# Nanobody edits at a strand and loop of a Roadblock/LAMTOR2 protein

The site on this target, a bacterial Roadblock/LAMTOR2 domain-containing protein, posed a mixed chemical problem. Its strands placed valine and leucine side chains beside charged arginines, and an adjoining loop carried a polar asparagine. A binder had to cover the hydrophobic surface while accommodating polar groups that would otherwise bond to water. All structures and binding effects here are model predictions, and experiments might show something different.

Target sequence: MITDKKGEAAVSDIEQWANRITTSVDAQMAASVYYDEDSSTYVLRLAKGNRVLLFRLSEAQVQTREREEECEKTLRGKIKGLSS

Starting nanobody (VHH): QVQLQESGGGLVQAGGSLRLSCTTSGFTGRILTVSWFRQAPGEEREFVGAISLFDGNTYYADSVKGRFTISRDNAKNTFYLQMNSLKTEDTAVYYCAASDFVLIDHSLEGGYDYWGQGTQVTVSS

In silico complex, binder last:
Amino acid sequence: MITDKKGEAAVSDIEQWANRITTSVDAQMAASVYYDEDSSTYVLRLAKGNRVLLFRLSEAQVQTREREEECEKTLRGKIKGLSS
Amino acid sequence: QVQLQESGGGLVQAGGSLRLSCTTSGFTGRILTVSWFRQAPGEEREFVGAISLFDGNTYYADSVKGRFTISRDNAKNTFYLQMNSLKTEDTAVYYCAASDFVLIDHSLEGGYDYWGQGTQVTVSS
């Protein structure tokens, strides 16, 4: 699993996970993460140049070991979309 | 493929109002920014305003702040530019544009991958 933490406390773990994968695909990209309390989701912000791609992962997605591959596939697809 | 079509342009007297529409079709579910640009004859295309579909925030060029408003109607896949207190210098072809991304600088044309054909707005004195 990406993190065993909840809410805001998990942001650093998710951000480190996202940057590790982002760097492996496109070193010119940066990832940042914040917690959206109203929706109980993490907002992942991928940036390259003038373009920013935003998408969400749920607490269940990041806390479930069996869903880590699903989350990684989603992130890699977004990285590819932003790189084009 | 995303397609954009503007409508609502026409002739209006200075001080009047006009509402432009931008209808979106195709794979529109990934669009995160919609904007309006305008181009007067012999001039470069200039930014008018934008709306972020991620958070609903709007952004406007200084020349139109307080007079123009961007809004959306999700049920119809339509975006509006409400233009009030129109001036002769607002005369231009108005374009809607869209991006799959949130943009750091909304005024850069290169950030937009989809463009409409334009609609003429003419403001008479």

Residues are numbered sequentially along each chain, without an antibody numbering scheme. In the starting model, the binder's CDR3 ran along target residues Asn50 to Leu54, with backbone hydrogen bonds from binder Val102 to target Val52 and from binder Ile104 to target Asn50. Each step edited the best binder so far, called the parent.

## 1. F101E

F101E versus the parent gave the predicted binding advantage to the parent. Binder Phe101, in CDR3, had rested against target Arg51, Val52 and Leu53 on the strand and Gly81 and Leu82 on a helix. The variant could not be placed reliably, but glutamate probably covered this largely nonpolar patch poorly.

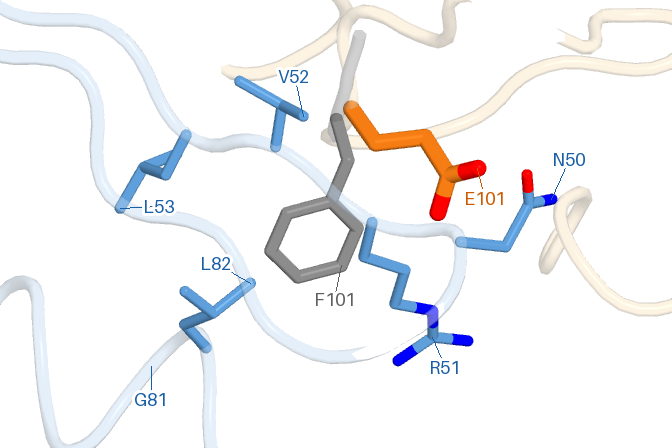
F101E overlaid on the parent's pose, with the old side chain gray, the new one orange, and target residues including Arg51, Leu53 and Leu82 blue. The close-ups each come from a single predicted structure, whose polar contacts are dashed; the text follows the consensus of the predictions, so the two can differ.

## 2. D113E

The computed effect of D113E on binding, judged against the parent, was a reduction. Binder Asp113, in CDR3, had formed a salt bridge with target Arg51. Glutamate kept the charge, so its extra length may have been the difficulty, although the variant's pose was uncertain.

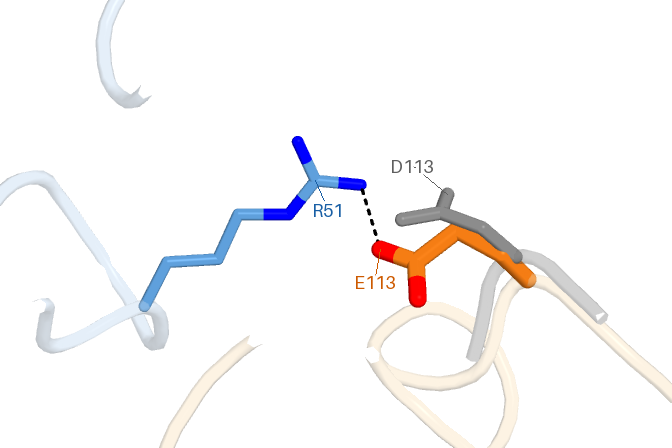
D113E beside target Arg51.

## 3. R30Q

In silico, R30Q left affinity about the same, and the parent was retained. Binder Arg30, in CDR1, had no persistent contact with the target, which may explain the tolerance. No dependable pose emerged for the variant.

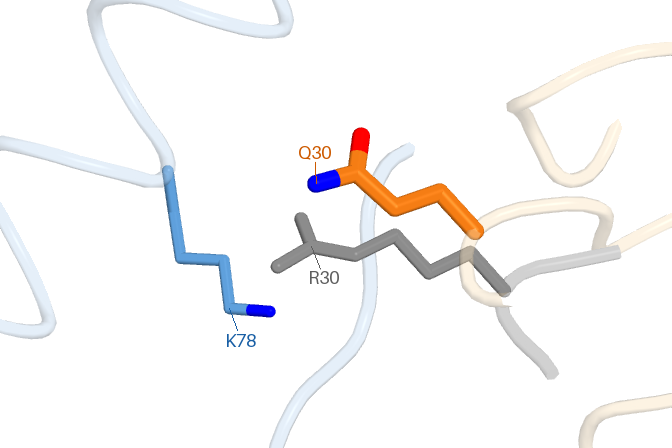
R30Q with target Lys78.

## 4. F54W

Between F54W and the parent, the predicted advantage went to the variant, which became the new parent. Binder Phe54, in CDR2, had lain against target Val43 and Leu54. Tryptophan kept these contacts and also reached target Arg56, while binder Ile104 lost its packing against target Asn50. The larger ring probably helped by covering more of the strand surface.

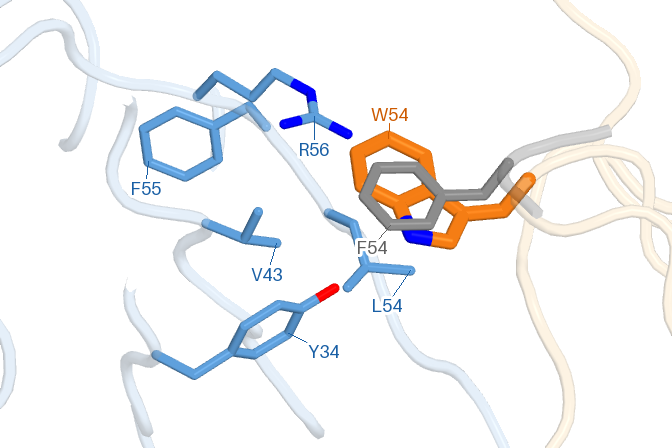
F54W among target Tyr34, Val43, Leu54, Phe55 and Arg56.

## 5. D113Y

The modelled effect of D113Y was a large reduction in binding. Tyrosine removed the charge that had paired binder Asp113 with target Arg51 and added a bulky ring. With no reliable pose the cause remained open, but both replacements suggested that short aspartate fitted this position better.

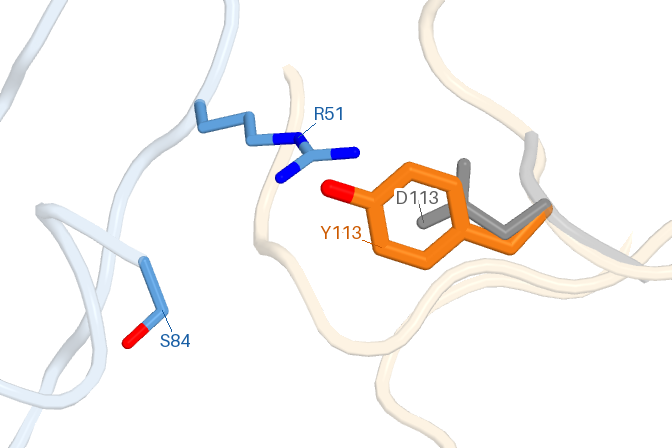
D113Y overlaid on the parent's pose, with target Arg51 and Ser84.

## 6. W54M

W54M was predicted to lower affinity sharply. Binder Trp54 had spanned target Val43, Leu54 and Arg56, and the methionine's contacts could not be established. A thin, flexible chain was presumably a poor substitute for a broad aromatic face.

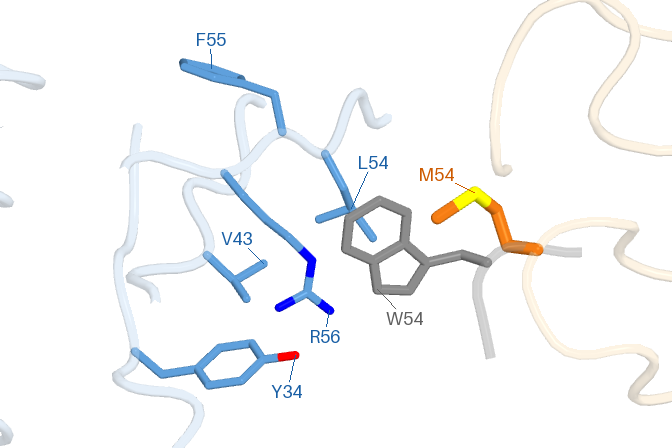
W54M among target Tyr34, Val43, Leu54, Phe55 and Arg56.

## 7. V102A

Set against V102A, the parent held the advantage in computed binding. Besides its backbone hydrogen bond, binder Val102 had made nonpolar contact with target Val52 and Leu54. Alanine can form the same backbone bond, so the missing methyl groups were the likelier cause, though the variant's placement was unresolved.

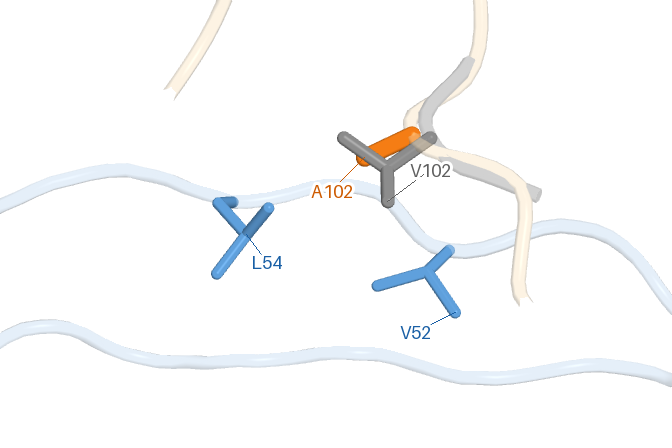
V102A overlaid on the parent's pose, with target Val52 and Leu54.

## 8. F101I

Judged against the parent, F101I brought a large reduction in predicted binding. In this parent, binder Phe101 contacted target Arg51, Val52, Leu53 and Leu82. The variant gave no trustworthy pose, but since isoleucine is also nonpolar, hydrophobicity alone appeared insufficient.

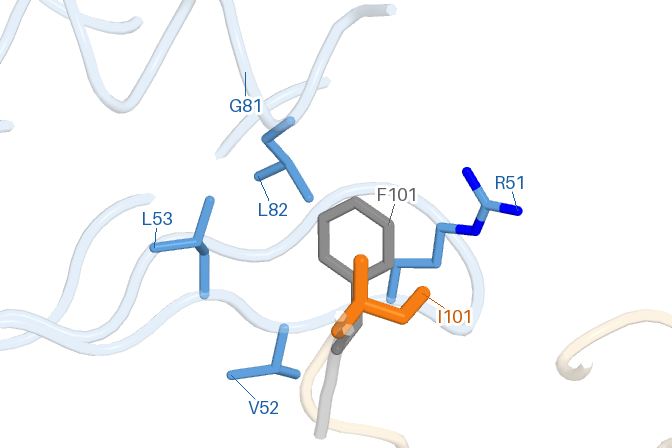
F101I overlaid on the parent's pose, with target Arg51, Val52, Leu53, Gly81 and Leu82.

## 9. F101M

In silico, F101M greatly lowered affinity. Methionine has roughly the reach of binder Phe101 but lacks the flat ring that had lain against the target's strand and helix. That shape may have mattered, although the new contacts remained undetermined.

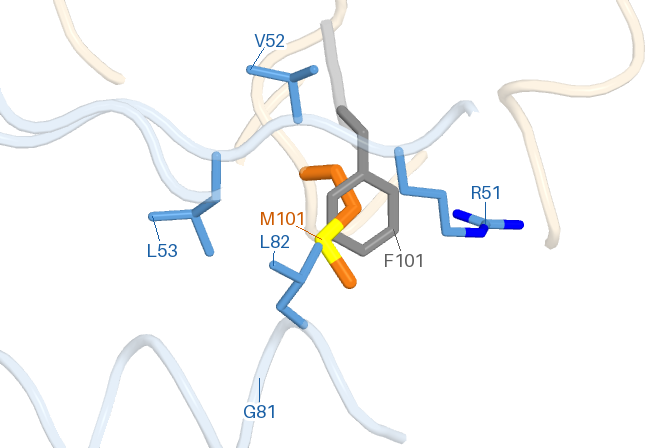
F101M with target Arg51, Val52, Leu53, Gly81 and Leu82.

## 10. F101W

F101W versus the parent left a wide predicted advantage with the parent. Tryptophan preserved aromatic character, yet the variant had no well-defined pose. Taken together, the edits at binder position 101 suggested that the patch around target Leu53 and Leu82 suited the particular size and shape of phenylalanine.

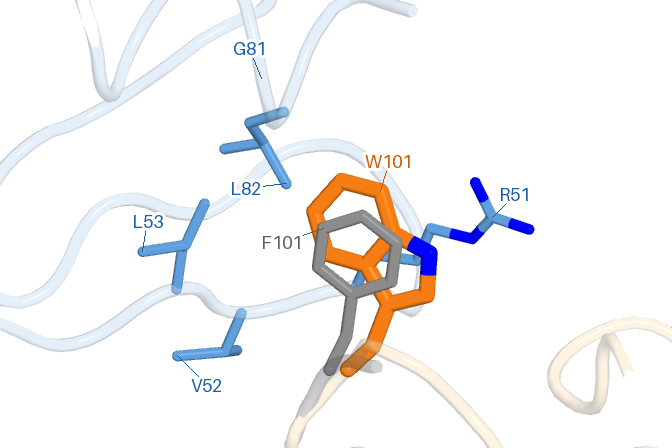
F101W overlaid on the parent's pose, with target Arg51, Val52, Leu53, Gly81 and Leu82.

## 11. D105L

The computed effect of D105L was a large loss of binding. Binder Asp105, in CDR3, had hydrogen-bonded to target Asn50 through backbone. Leucine could in principle keep such a bond, and the variant could not be positioned with confidence, so the contacts did not explain the loss.

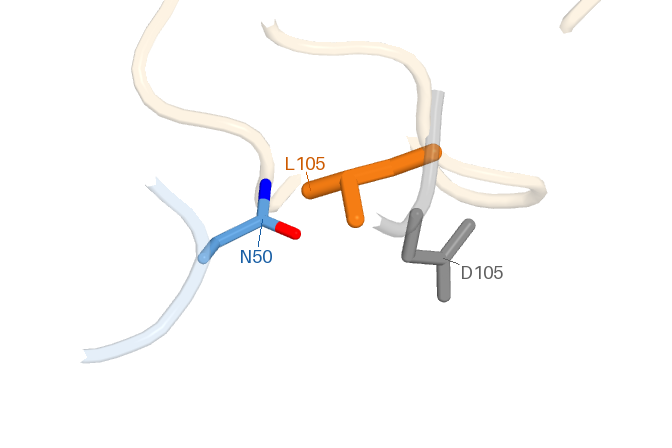
D105L overlaid on the parent's pose, with target Asn50.

## 12. G111M

G111M was predicted to weaken affinity substantially. Binder Gly111, in CDR3, had only grazed target Asn50. A long nonpolar side chain may have crowded this polar spot or offered it no suitable partner, but no firm pose was available to show either.

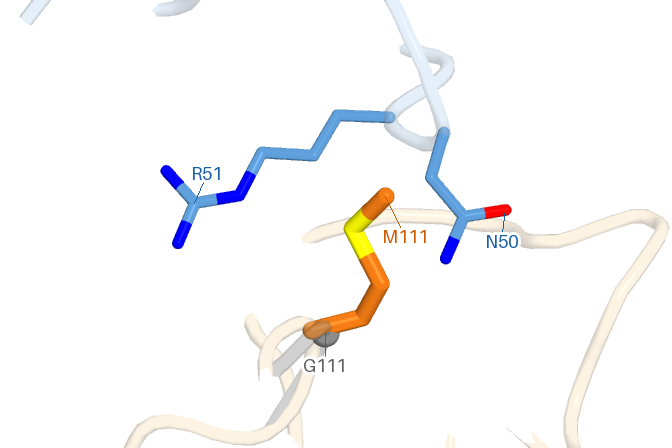
G111M overlaid on the parent's pose, with target Asn50 and Arg51.

## 13. D105Y

Between D105Y and the parent, modelled binding strongly favored the parent. Whether the backbone hydrogen bond to target Asn50 survived was unclear. Like leucine, tyrosine added bulk and removed a negative charge, and either change could have unsettled the binder's loop.

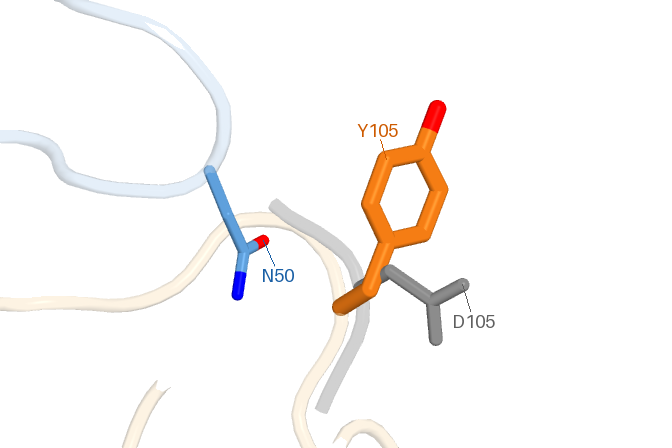
D105Y beside target Asn50.

## 14. G111D

The predicted effect of G111D on binding was a large improvement, and the edit was carried forward alongside F54W. Where glycine had made only glancing contact, binder Asp111 hydrogen-bonded to target Asn50 and settled against it. Binder Ile104 regained its packing against that asparagine and binder Leu108 joined it, while the salt bridge from binder Asp113 to target Arg51 was lost.

A short carboxylate can accept a hydrogen bond from an amide far more readily than methionine can, which may explain the contrast with step 12. The closer fit around target Asn50 apparently outweighed the lost salt bridge.

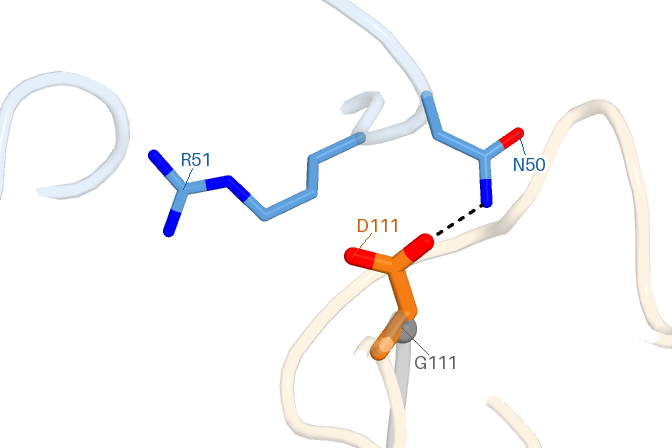
G111D with target Asn50 and Arg51.

## 15. D105L

Repeated on the new parent, D105L was again predicted to lower affinity sharply. Binder Asp105 still had its backbone hydrogen bond to target Asn50 in this parent, and the variant again lacked a reliable pose. The new carboxylate at binder position 111 did not appear to substitute for the one removed.

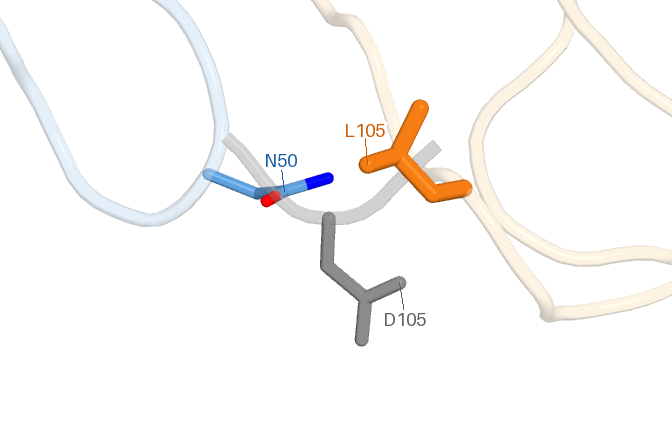
D105L overlaid on the parent's pose, beside target Asn50.

## 16. D105Q

D105Q versus the parent gave the parent a large advantage in computed binding. The fate of the bond to target Asn50 was uncertain, but glutamine's polarity did not seem to be enough. Every replacement tried for binder Asp105 was both larger and uncharged, so size and charge could not be separated.

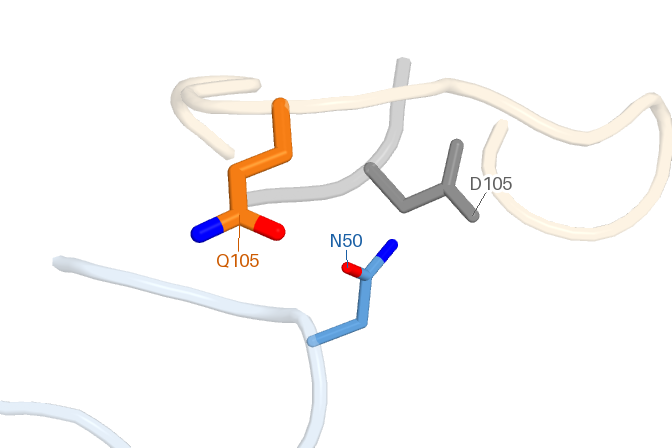
D105Q overlaid on the parent's pose, with target Asn50.

## 17. L32N

Judged against the parent, L32N improved predicted binding, and it was kept. Binder residue 32, in CDR1, only brushed target Leu53, whether as leucine or as the more polar asparagine. The contacts therefore did not account for the gain.

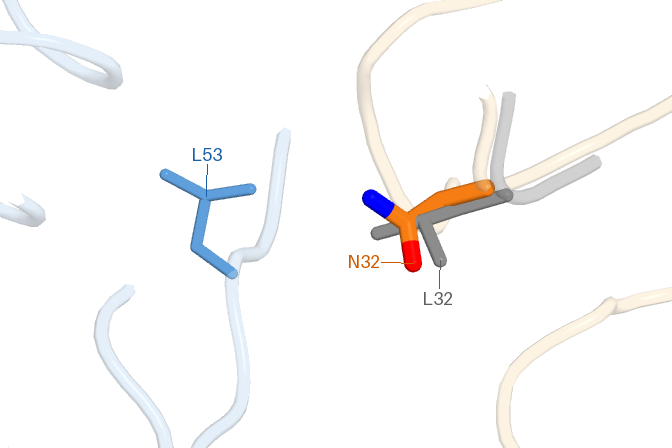
L32N beside target Leu53.

## The final design

The best design was L32N/F54W/G111D. It was predicted to bind far better than the starting nanobody, and its interface was modelled with confidence.

Final sequence: QVQLQESGGGLVQAGGSLRLSCTTSGFTGRINTVSWFRQAPGEEREFVGAISLWDGNTYYADSVKGRFTISRDNAKNTFYLQMNSLKTEDTAVYYCAASDFVLIDHSLEGDYDYWGQGTQVTVSS

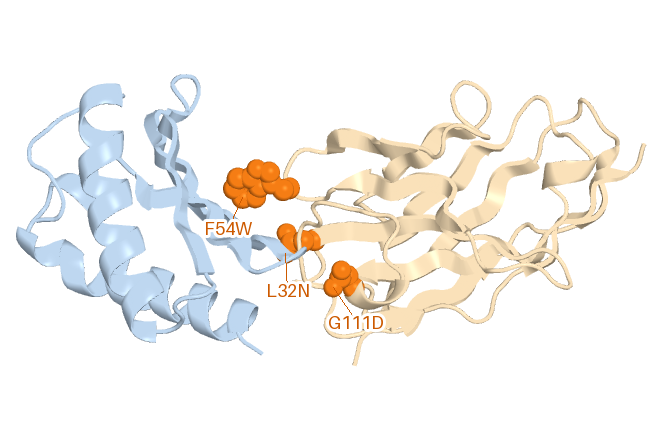
The final complex, with the target pale blue, the binder pale orange, and the side chains of L32N/F54W/G111D as orange spheres.

## What the target favored in a binder

The predictions favored a CDR3 whose backbone paired with target Val52 and Asn50 through binder Val102 and Ile104, with nonpolar side chains covering the strand. Valine was preferred to alanine at binder position 102, and binder Leu103, never edited, lay against target Arg51. The aromatic positions called for different rings. Phenylalanine suited binder position 101, against target Arg51, Leu53 and Leu82, while tryptophan suited binder position 54, where it finally covered target Val43, Leu54, Phe55 and Arg56.

Around target Asn50, the predictions favored short acidic side chains at binder positions 105 and 111, with binder Ile104 and Leu108 alongside. Asparagine was preferred to leucine at binder position 32 for unclear reasons. Aspartate was preferred at binder position 113, though this was tested only while its salt bridge was present.

The edits to avoid, by these predictions, were replacing binder Phe101, giving up the ring at position 54, trimming Val102, putting methionine at position 111, and exchanging Asp105 or Asp113 for larger residues.